Nanobody design against an Elusimicrobiota phosphate transport regulator

The binder covers a helical surface on a phosphate transport regulator from unclassified Elusimicrobiota. On this surface, a hydrophobic patch of leucine and valine lies among charged and polar side chains. None of these binders has been made or assayed, so all structures and binding effects are predictions.

Target sequence: MAFNFMPKEEKFFDFLTQQALNLTRAAEYFKAAVKDGVLDEAEVKKMRDLEHEGDTLAHEITDMLNRTFITPIDREDIYALANSLDDVLDLLNAMANRIKLYKIKPNDEYFAQFIDLLDQSAASLAKAVEHLHDTKRARRVLDHCIEVNRLENLGDAVREKAISHLFENEKDPMAVIKWKEIYETAEGALDKCEHVAKLIESILVKHG

Starting nanobody: EVQLVESGGGLVQAGGSLRLSCVASGIIDSFSALAWYRQPPGNERDWVATILLSLTDYADSVKGRFTVSRDNAKNTLYLQMNSLEPEDTATYYCWDLKNDIWGQGTLVTVSS

In silico complex, binder last:
Amino acid sequence: MAFNFMPKEEKFFDFLTQQALNLTRAAEYFKAAVKDGVLDEAEVKKMRDLEHEGDTLAHEITDMLNRTFITPIDREDIYALANSLDDVLDLLNAMANRIKLYKIKPNDEYFAQFIDLLDQSAASLAKAVEHLHDTKRARRVLDHCIEVNRLENLGDAVREKAISHLFENEKDPMAVIKWKEIYETAEGALDKCEHVAKLIESILVKHG
Amino acid sequence: EVQLVESGGGLVQAGGSLRLSCVASGIIDSFSALAWYRQPPGNERDWVATILLSLTDYADSVKGRFTVSRDNAKNTLYLQMNSLEPEDTATYYCWDLKNDIWGQGTLVTVSS
Repeated sequence: MAFNFMPKEEKFFDFLTQQALNLTRAAEYFKAAVKDGVLDEAEVKKMRDLEHEGDTLAHEITDMLNRTFITPIDREDIYALANSLDDVLDLLNAMANRIKLYKIKPNDEYFAQFIDLLDQSAASLAKAVEHLHDTKRARRVLDHCIEVNRLENLGDAVREKAISHLFENEKDPMAVIKWKEIYETAEGALDKCEHVAKLIESILVKHG
Repeated sequence: EVQLVESGGGLVQAGGSLRLSCVASGIIDSFSALAWYRQPPGNERDWVATILLSLTDYADSVKGRFTVSRDNAKNTLYLQMNSLEPEDTATYYCWDLKNDIWGQGTLVTVSS
């Protein structure tokens, strides 16, 4: 019985790492599309394909949790981490879909700043998740989690400036509604990245 | 492969100023966040400042005294340190967050 525990321990961390790496691919692709000012059907489809890959990984983790009696860290923490990583990816996909649905160009300065912050946050989360199982790297994991929190603080400042600028300068109330929703979704994705970082910090305290 | 090299450290009296540089030997993604950390003698590394494009943030202990900046044309990160205090004595490191690359460090000693 104890023999079967060891291979499944590695698989939980492997799937979580794959989830985080998939998130980095989505963030990088989205950033490139926003930088080019093109978010048409092809780009939205790619974002949806990456979201489906993330969903598959989250389902694999959930299925493995349902089949596994002993887990390497608290079962609730694995579930929370997997779901929170998937939530970030869902928010990225939602932004891409909203831009296409609203038929607006993604060439906004503030939106680009949010996307740069999200790209960095995703990269730092992936580094943290990749080394989560290794107690010798706990300080490096913590450093990345702390930086994700700082990136969210920068995002809060960008959101305040973006909303203020929007209400002062945009005269079309439909455009205000559309961009306010997009900015709030982007900041929400950064909030979720910070939530993931806080989960990782909690796991380090419990596991270490 | 990117390497980061810090320079500009040295001995300075309290109240003085120094400017640290961190030069990359390869191409740094202009959208990567860069950070300064410091390690006081016998202690763990502490965060000092982070910069992403034009966005900056600072540790409370250095806010108003230190300024981080970036020259993408020169692949260089700077830390301007003013009103230095003995508590600022540390080895200063730069960090490329996205690539997870640290420099070797440059020692700053602030004497009374």

Numbering runs sequentially along each chain and follows no antibody scheme. Each mutant is built on the working design, the best binder so far.

Leu55Tyr+Leu97Ile changes two binder loops. Leu55 in CDR2 rests on the target's hydrophobic patch of Leu117, Leu154 and Val158, and Leu97 in CDR3 lies against target Glu147. With both replacements in the binder, predicted affinity falls sharply. No reliable complex emerges. Tyrosine may fit the patch poorly, but the isoleucine could also be responsible.

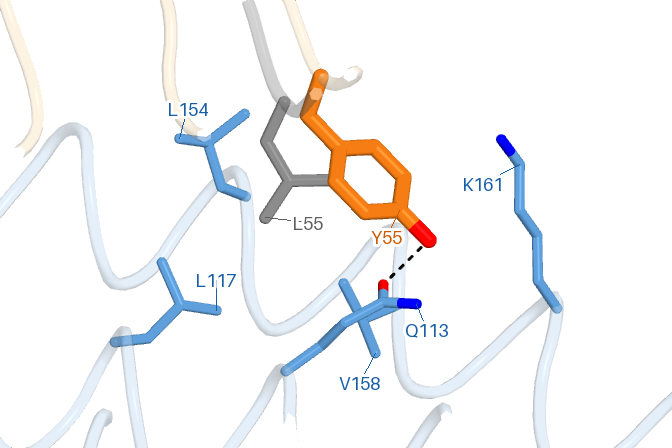
Leu55Tyr, with the old side chain gray and the new one orange, and target residues including Leu117, Leu154 and Val158 in blue. Dashes in these pictures mark polar contacts in a single prediction; the text follows the consensus of the predictions, so the two can differ.

Leu55Tyr+Asp100Trp pairs the same tyrosine with a CDR3 replacement. Asp100 forms a salt bridge with target Arg140, hydrogen bonds to His144 and touches Lys127. For binding, the pair is predicted to be strongly detrimental. The mutant's placement is uncertain, though tryptophan cannot keep the salt bridge, which may add to any cost of Tyr55.

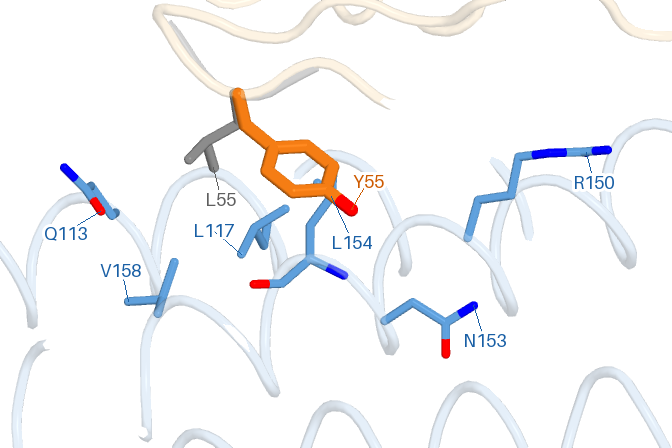
Leu55Tyr, overlaid on the earlier design's pose, with target Leu117, Leu154 and Val158.

Asn99Ser replaces a CDR3 residue that has no consistent contact with the target. This mutant is predicted to perform better than the working design and takes its place. Ser99 only grazes target Lys127, while binder Leu97 gains contact with target Gln120 and binder Lys98 loses its salt bridge to target Glu28. The loop may settle differently, but the contacts do not clearly explain the gain.

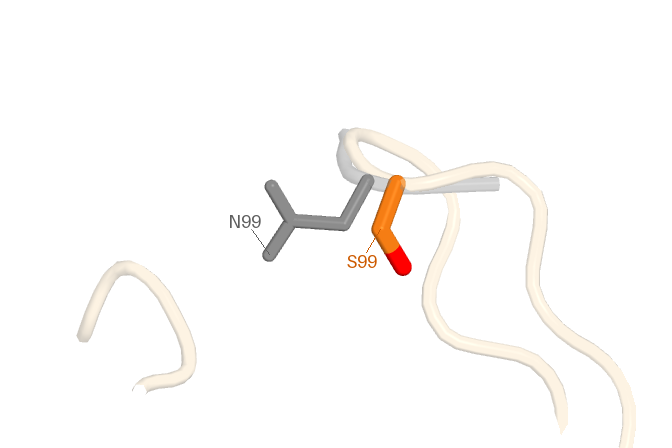
Asn99Ser, with no target residue near enough to be drawn.

Asp57Asn removes the charge from a CDR2 residue lying against target Leu154. When it goes into the binder, computed affinity drops steeply. No dependable binding mode is found. Because the two side chains are nearly the same size, the charge probably matters, perhaps through attraction to nearby target Arg150.

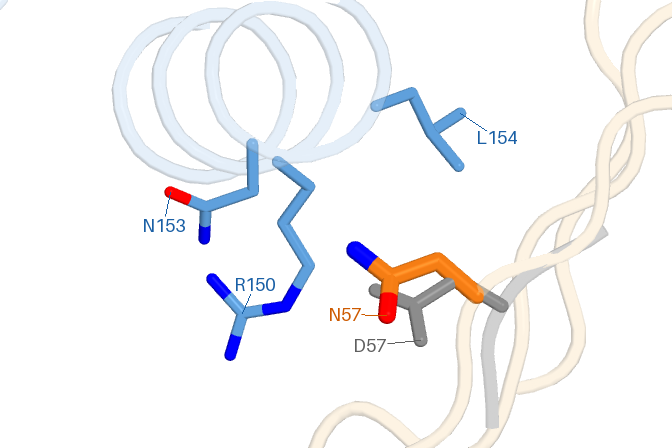
Asp57Asn with target Arg150, Asn153 and Leu154.

Leu55Gln puts a polar amide where leucine now touches target Gln113, Leu117 and Val158. The replacement is highly detrimental to modelled binding. Gln55 hydrogen bonds to Gln113 and still reaches Val158 but leaves Leu117, and binder Leu53 and Leu97 also lose contacts. One hydrogen bond apparently does not repay the lost hydrophobic packing.

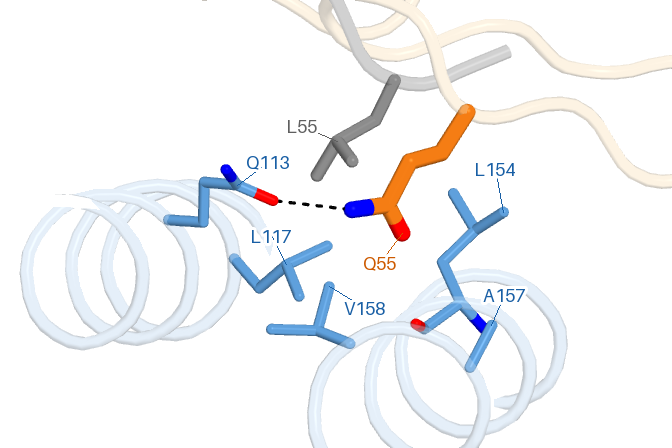
Leu55Gln with target Gln113, Leu117 and Val158.

Leu55Val shortens the side chain facing those same target residues while keeping it hydrophobic. The mutant is expected to perform far worse than the working design. It cannot be placed reliably on the target. In this background, valine may be too short to fill the space that leucine occupies.

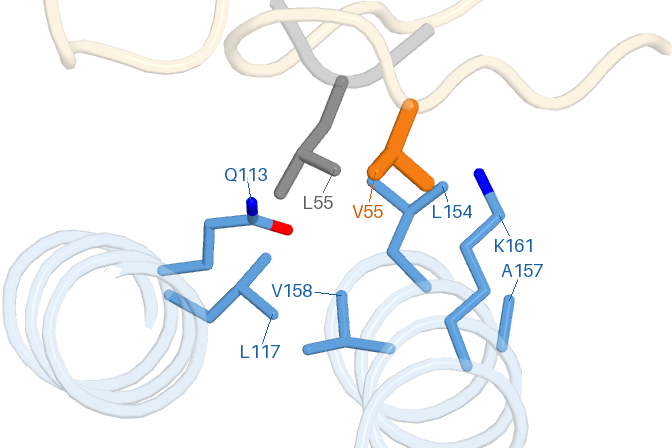
Leu55Val with target Gln113, Leu117, Leu154 and Val158.

Ser32Asn enlarges a CDR1 residue that hydrogen bonds to target Gln120. With it in the binder, predicted affinity roughly holds, and the working design keeps serine. Asn32 merely brushes target Lys31. Several contacts disappear, including the backbone hydrogen bond from binder Ala33 to target Gln120 and the salt bridge from binder Glu44 to target Arg139, so the contacts leave the neutral result unexplained.

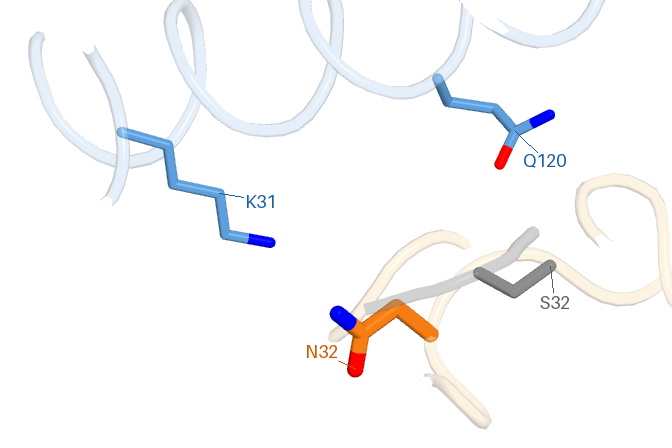
Ser32Asn with target Lys31 and Gln120.

Trp95Leu removes a CDR3 ring that lies across target Asp143, His144 and Glu147. For predicted binding, the replacement is detrimental. Leu95 hardly reaches Glu147, and binder Phe31, Leu53 and Lys98 lose contacts too. The broad indole probably covers this helix in a way that leucine cannot.

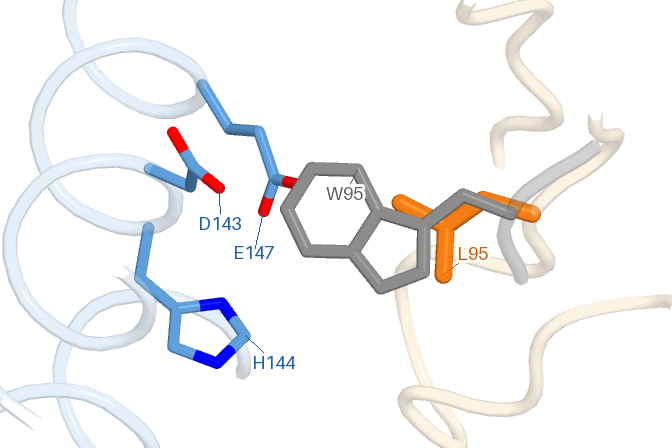
Trp95Leu with target Asp143, His144 and Glu147.

Asp57His+Leu97Ala replaces the aspartate beside target Leu154 and the leucine against target Gln120 and Glu147. In the predictions, this mutant performs far worse than the working design. Its bound position is unresolved. Loss of the negative charge would fit the Asp57Asn result, although the small alanine may also sacrifice packing.

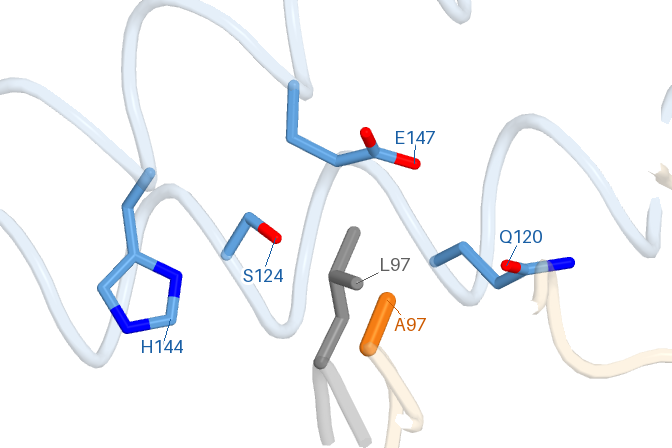
Leu97Ala with target Gln120, Ser124, His144 and Glu147.

Ala33Trp+Thr56Asn alters CDR1 and CDR2. Ala33 sits against target Gln120 and hydrogen bonds to it through the backbone, while Thr56 just skims target Leu154. When both go into the binder, modelled affinity falls. Trp33 contacts target Asp116 and hydrogen bonds to Gln120, and Asn56 has no lasting partner. Binder Thr50 loses its hydrogen bond to target Glu147, and binder Leu52 leaves target Leu117, suggesting that the added bulk may displace CDR2.

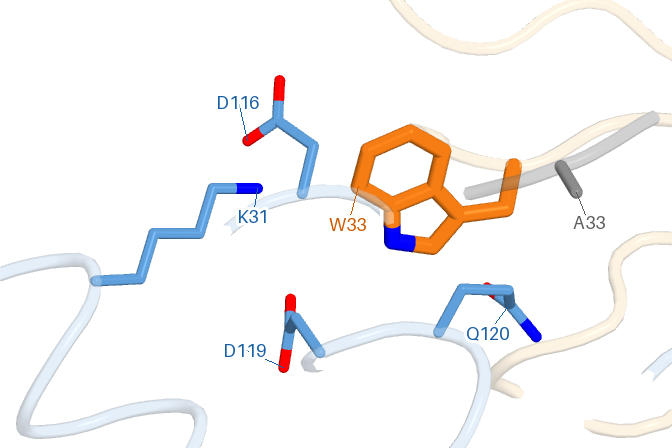
Ala33Trp with target Asp116, Asp119 and Gln120.

Leu53Met+Leu55Thr exchanges two CDR2 leucines, the first touching target Asp116 and the second target Gln113, Leu117 and Val158. The combination is predicted to be severely detrimental to binding. There is no trustworthy structure to inspect. A short, polar threonine plausibly suits the patch badly, but methionine's share is unknown.

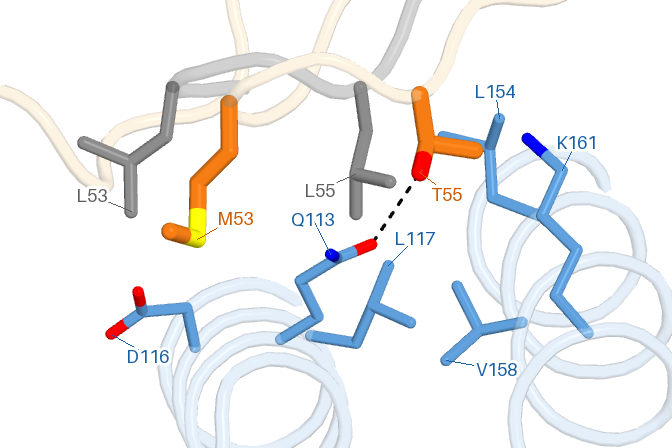
Leu53Met+Leu55Thr with target Gln113, Asp116, Leu117 and Val158.

Leu55Tyr+Asp100His replaces the leucine on the hydrophobic patch and the aspartate that engages target Lys127, Arg140 and His144. The mutant is computed to perform far worse than the working design. It yields no convincing complex. Every mutant with Tyr55 fares badly, which casts suspicion on the tyrosine without isolating it, and histidine also removes the charge that pairs with Arg140.

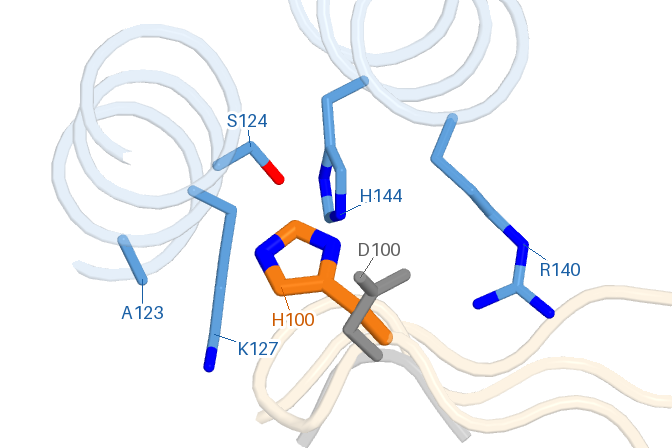
Asp100His, overlaid on the earlier design's pose, with target Lys127, Arg140 and His144.

Leu52Arg introduces a positive charge in CDR2 where leucine meets target Asp116 and Leu117. With arginine in the binder, expected affinity falls a long way. The model finds no well-defined fit. Although Asp116 offers an opposite charge, burying arginine beside Leu117 probably costs more than that pairing could return.

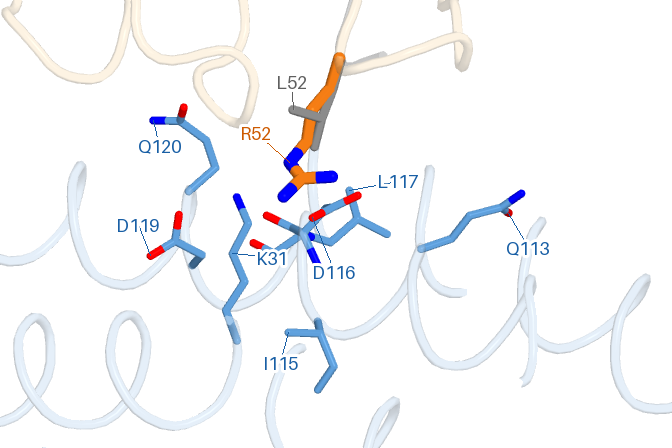
Leu52Arg, overlaid on the earlier design's pose, with target Asp116, Leu117 and Gln120.

Phe31Thr+Leu55Val replaces a CDR1 ring that leans on target Lys31 and again shortens the leucine touching target Gln113, Leu117 and Val158. For predicted binding, the pair is beneficial, and it enters the working design. Binder Thr31 both touches and hydrogen bonds to target Lys31, while Val55 contacts target Gln113 and Leu154. Since Leu55Val alone does badly, the gain likely comes from threonine, whose small, polar side chain may suit these charged surroundings.

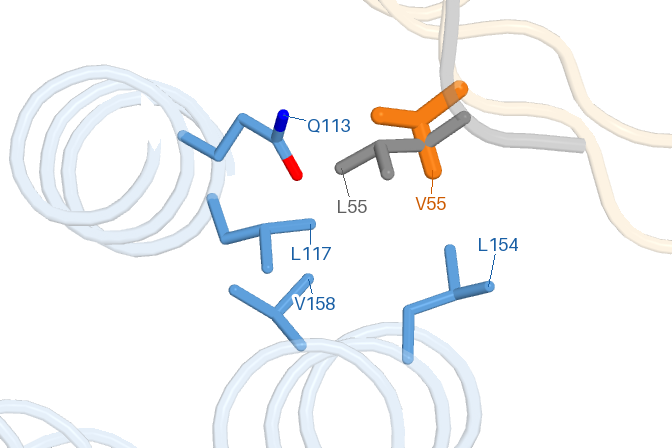
Leu55Val with target Gln113, Leu117, Leu154 and Val158.

Thr31Ser+Leu52Val trims the threonine bonded to target Lys31 and the leucine against target Asp116 and Leu117. This mutant is predicted to perform far worse than the working design. Ser31 keeps the hydrogen bond and touches Asp116, but Val52 retains only Leu117, and binder Leu97 and Lys98 lose packing contacts. Reduced reach at position 52 is a plausible cause, though the two effects cannot be separated.

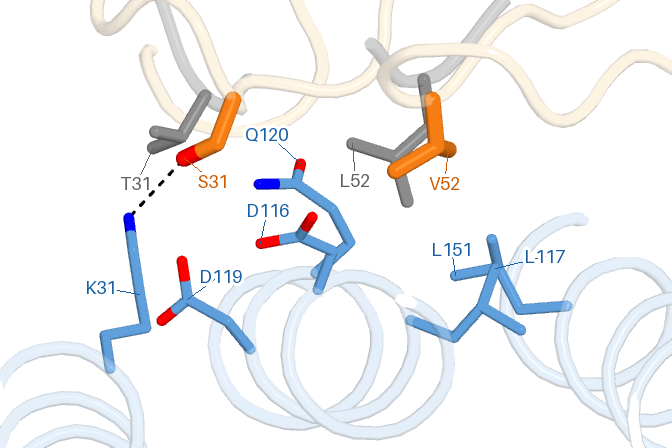
Thr31Ser+Leu52Val with target Lys31, Asp116 and Leu117.

Val55Leu restores the original residue where valine touches target Gln113 and Leu154. When leucine returns to the binder, predicted affinity rises, and this becomes the working design. Leu55 contacts target Gln113, Leu117 and Val158, probably filling the patch more completely. With position 55 restored, the net gain since Asn99Ser belongs to Phe31Thr.

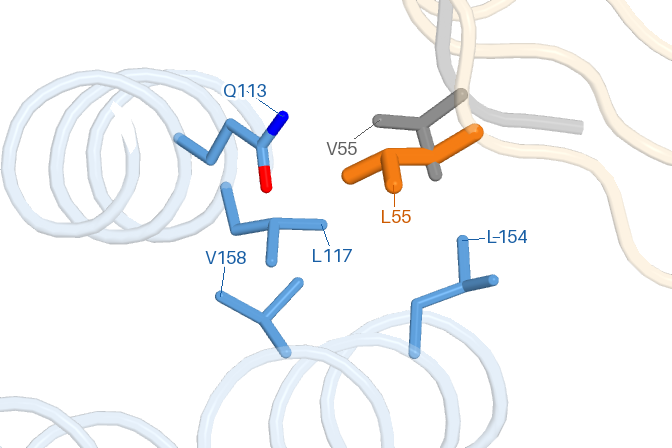
Val55Leu with target Gln113, Leu117, Leu154 and Val158.

Leu52Tyr+Ser54Glu changes two CDR2 residues. Leu52 lies against target Asp116, Leu117 and Gln120, and Ser54 has only glancing contact with target Gln113. For modelled binding, the pair is beneficial and is carried forward. Tyr52 covers target Gln113, Asp116 and Leu117 and hydrogen bonds to Asp116, while Glu54 forms a salt bridge with target Lys161. Binder Thr31 trades its hydrogen bond to target Lys31 for a backbone bond to target Gln120. Either replacement could supply the gain, since tyrosine combines packing with a polar bond and glutamate reaches an opposite charge.

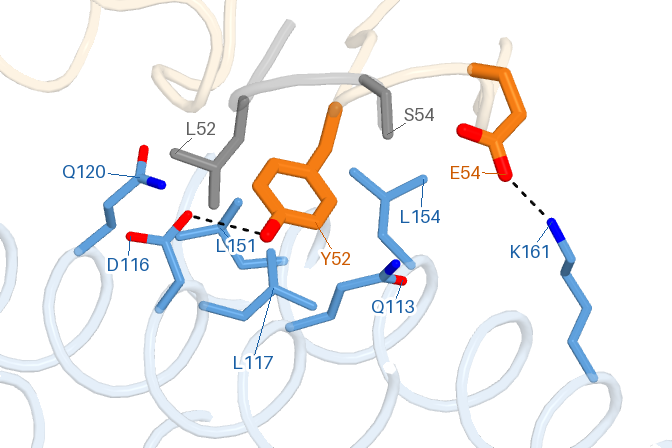
Leu52Tyr+Ser54Glu with target Gln113, Asp116, Leu117 and Lys161.

The best design overall carries Phe31Thr+Leu52Tyr+Ser54Glu+Asn99Ser. It is predicted to bind far better than the starting nanobody, and its interface is modelled with confidence.

Final sequence: EVQLVESGGGLVQAGGSLRLSCVASGIIDSTSALAWYRQPPGNERDWVATIYLELTDYADSVKGRFTVSRDNAKNTLYLQMNSLEPEDTATYYCWDLKSDIWGQGTLVTVSS

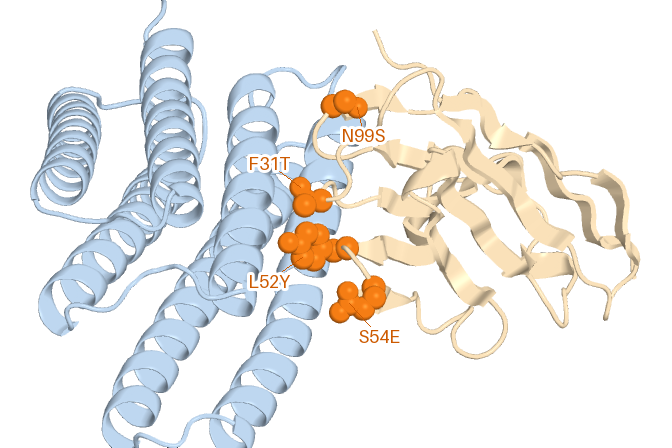
The whole final complex, with the target pale blue, the binder pale orange and side chains that differ from the start as orange spheres.

Against this target, the predictions favor a CDR2 that combines hydrophobic packing with flanking acids. Leucine is the best residue tried at binder position 55, although its contact shifts to target Ala157 in the final model. Position 52 suits a sizeable uncharged side chain, with Tyr52 and Glu54 favored as a pair. Asp57 is worth keeping and ends up paired with target Arg150. In CDR1, threonine is preferred to phenylalanine at position 31, where it finally hydrogen bonds to target Asp116 and Gln120.

In CDR3, the predictions favor the broad ring of Trp95 and serine at position 99. Leu97 packs against the target and Asp100 pairs with its basic residues, though neither is replaced alone. Binder Tyr37 and Thr50 provide hydroxyls for target Glu147. The predictions argue against arginine at binder position 52, shorter or polar residues at 55 and loss of the charge at 57. On the weaker evidence of double mutants, they also disfavor tryptophan at 33, valine at 52 and tyrosine at 55.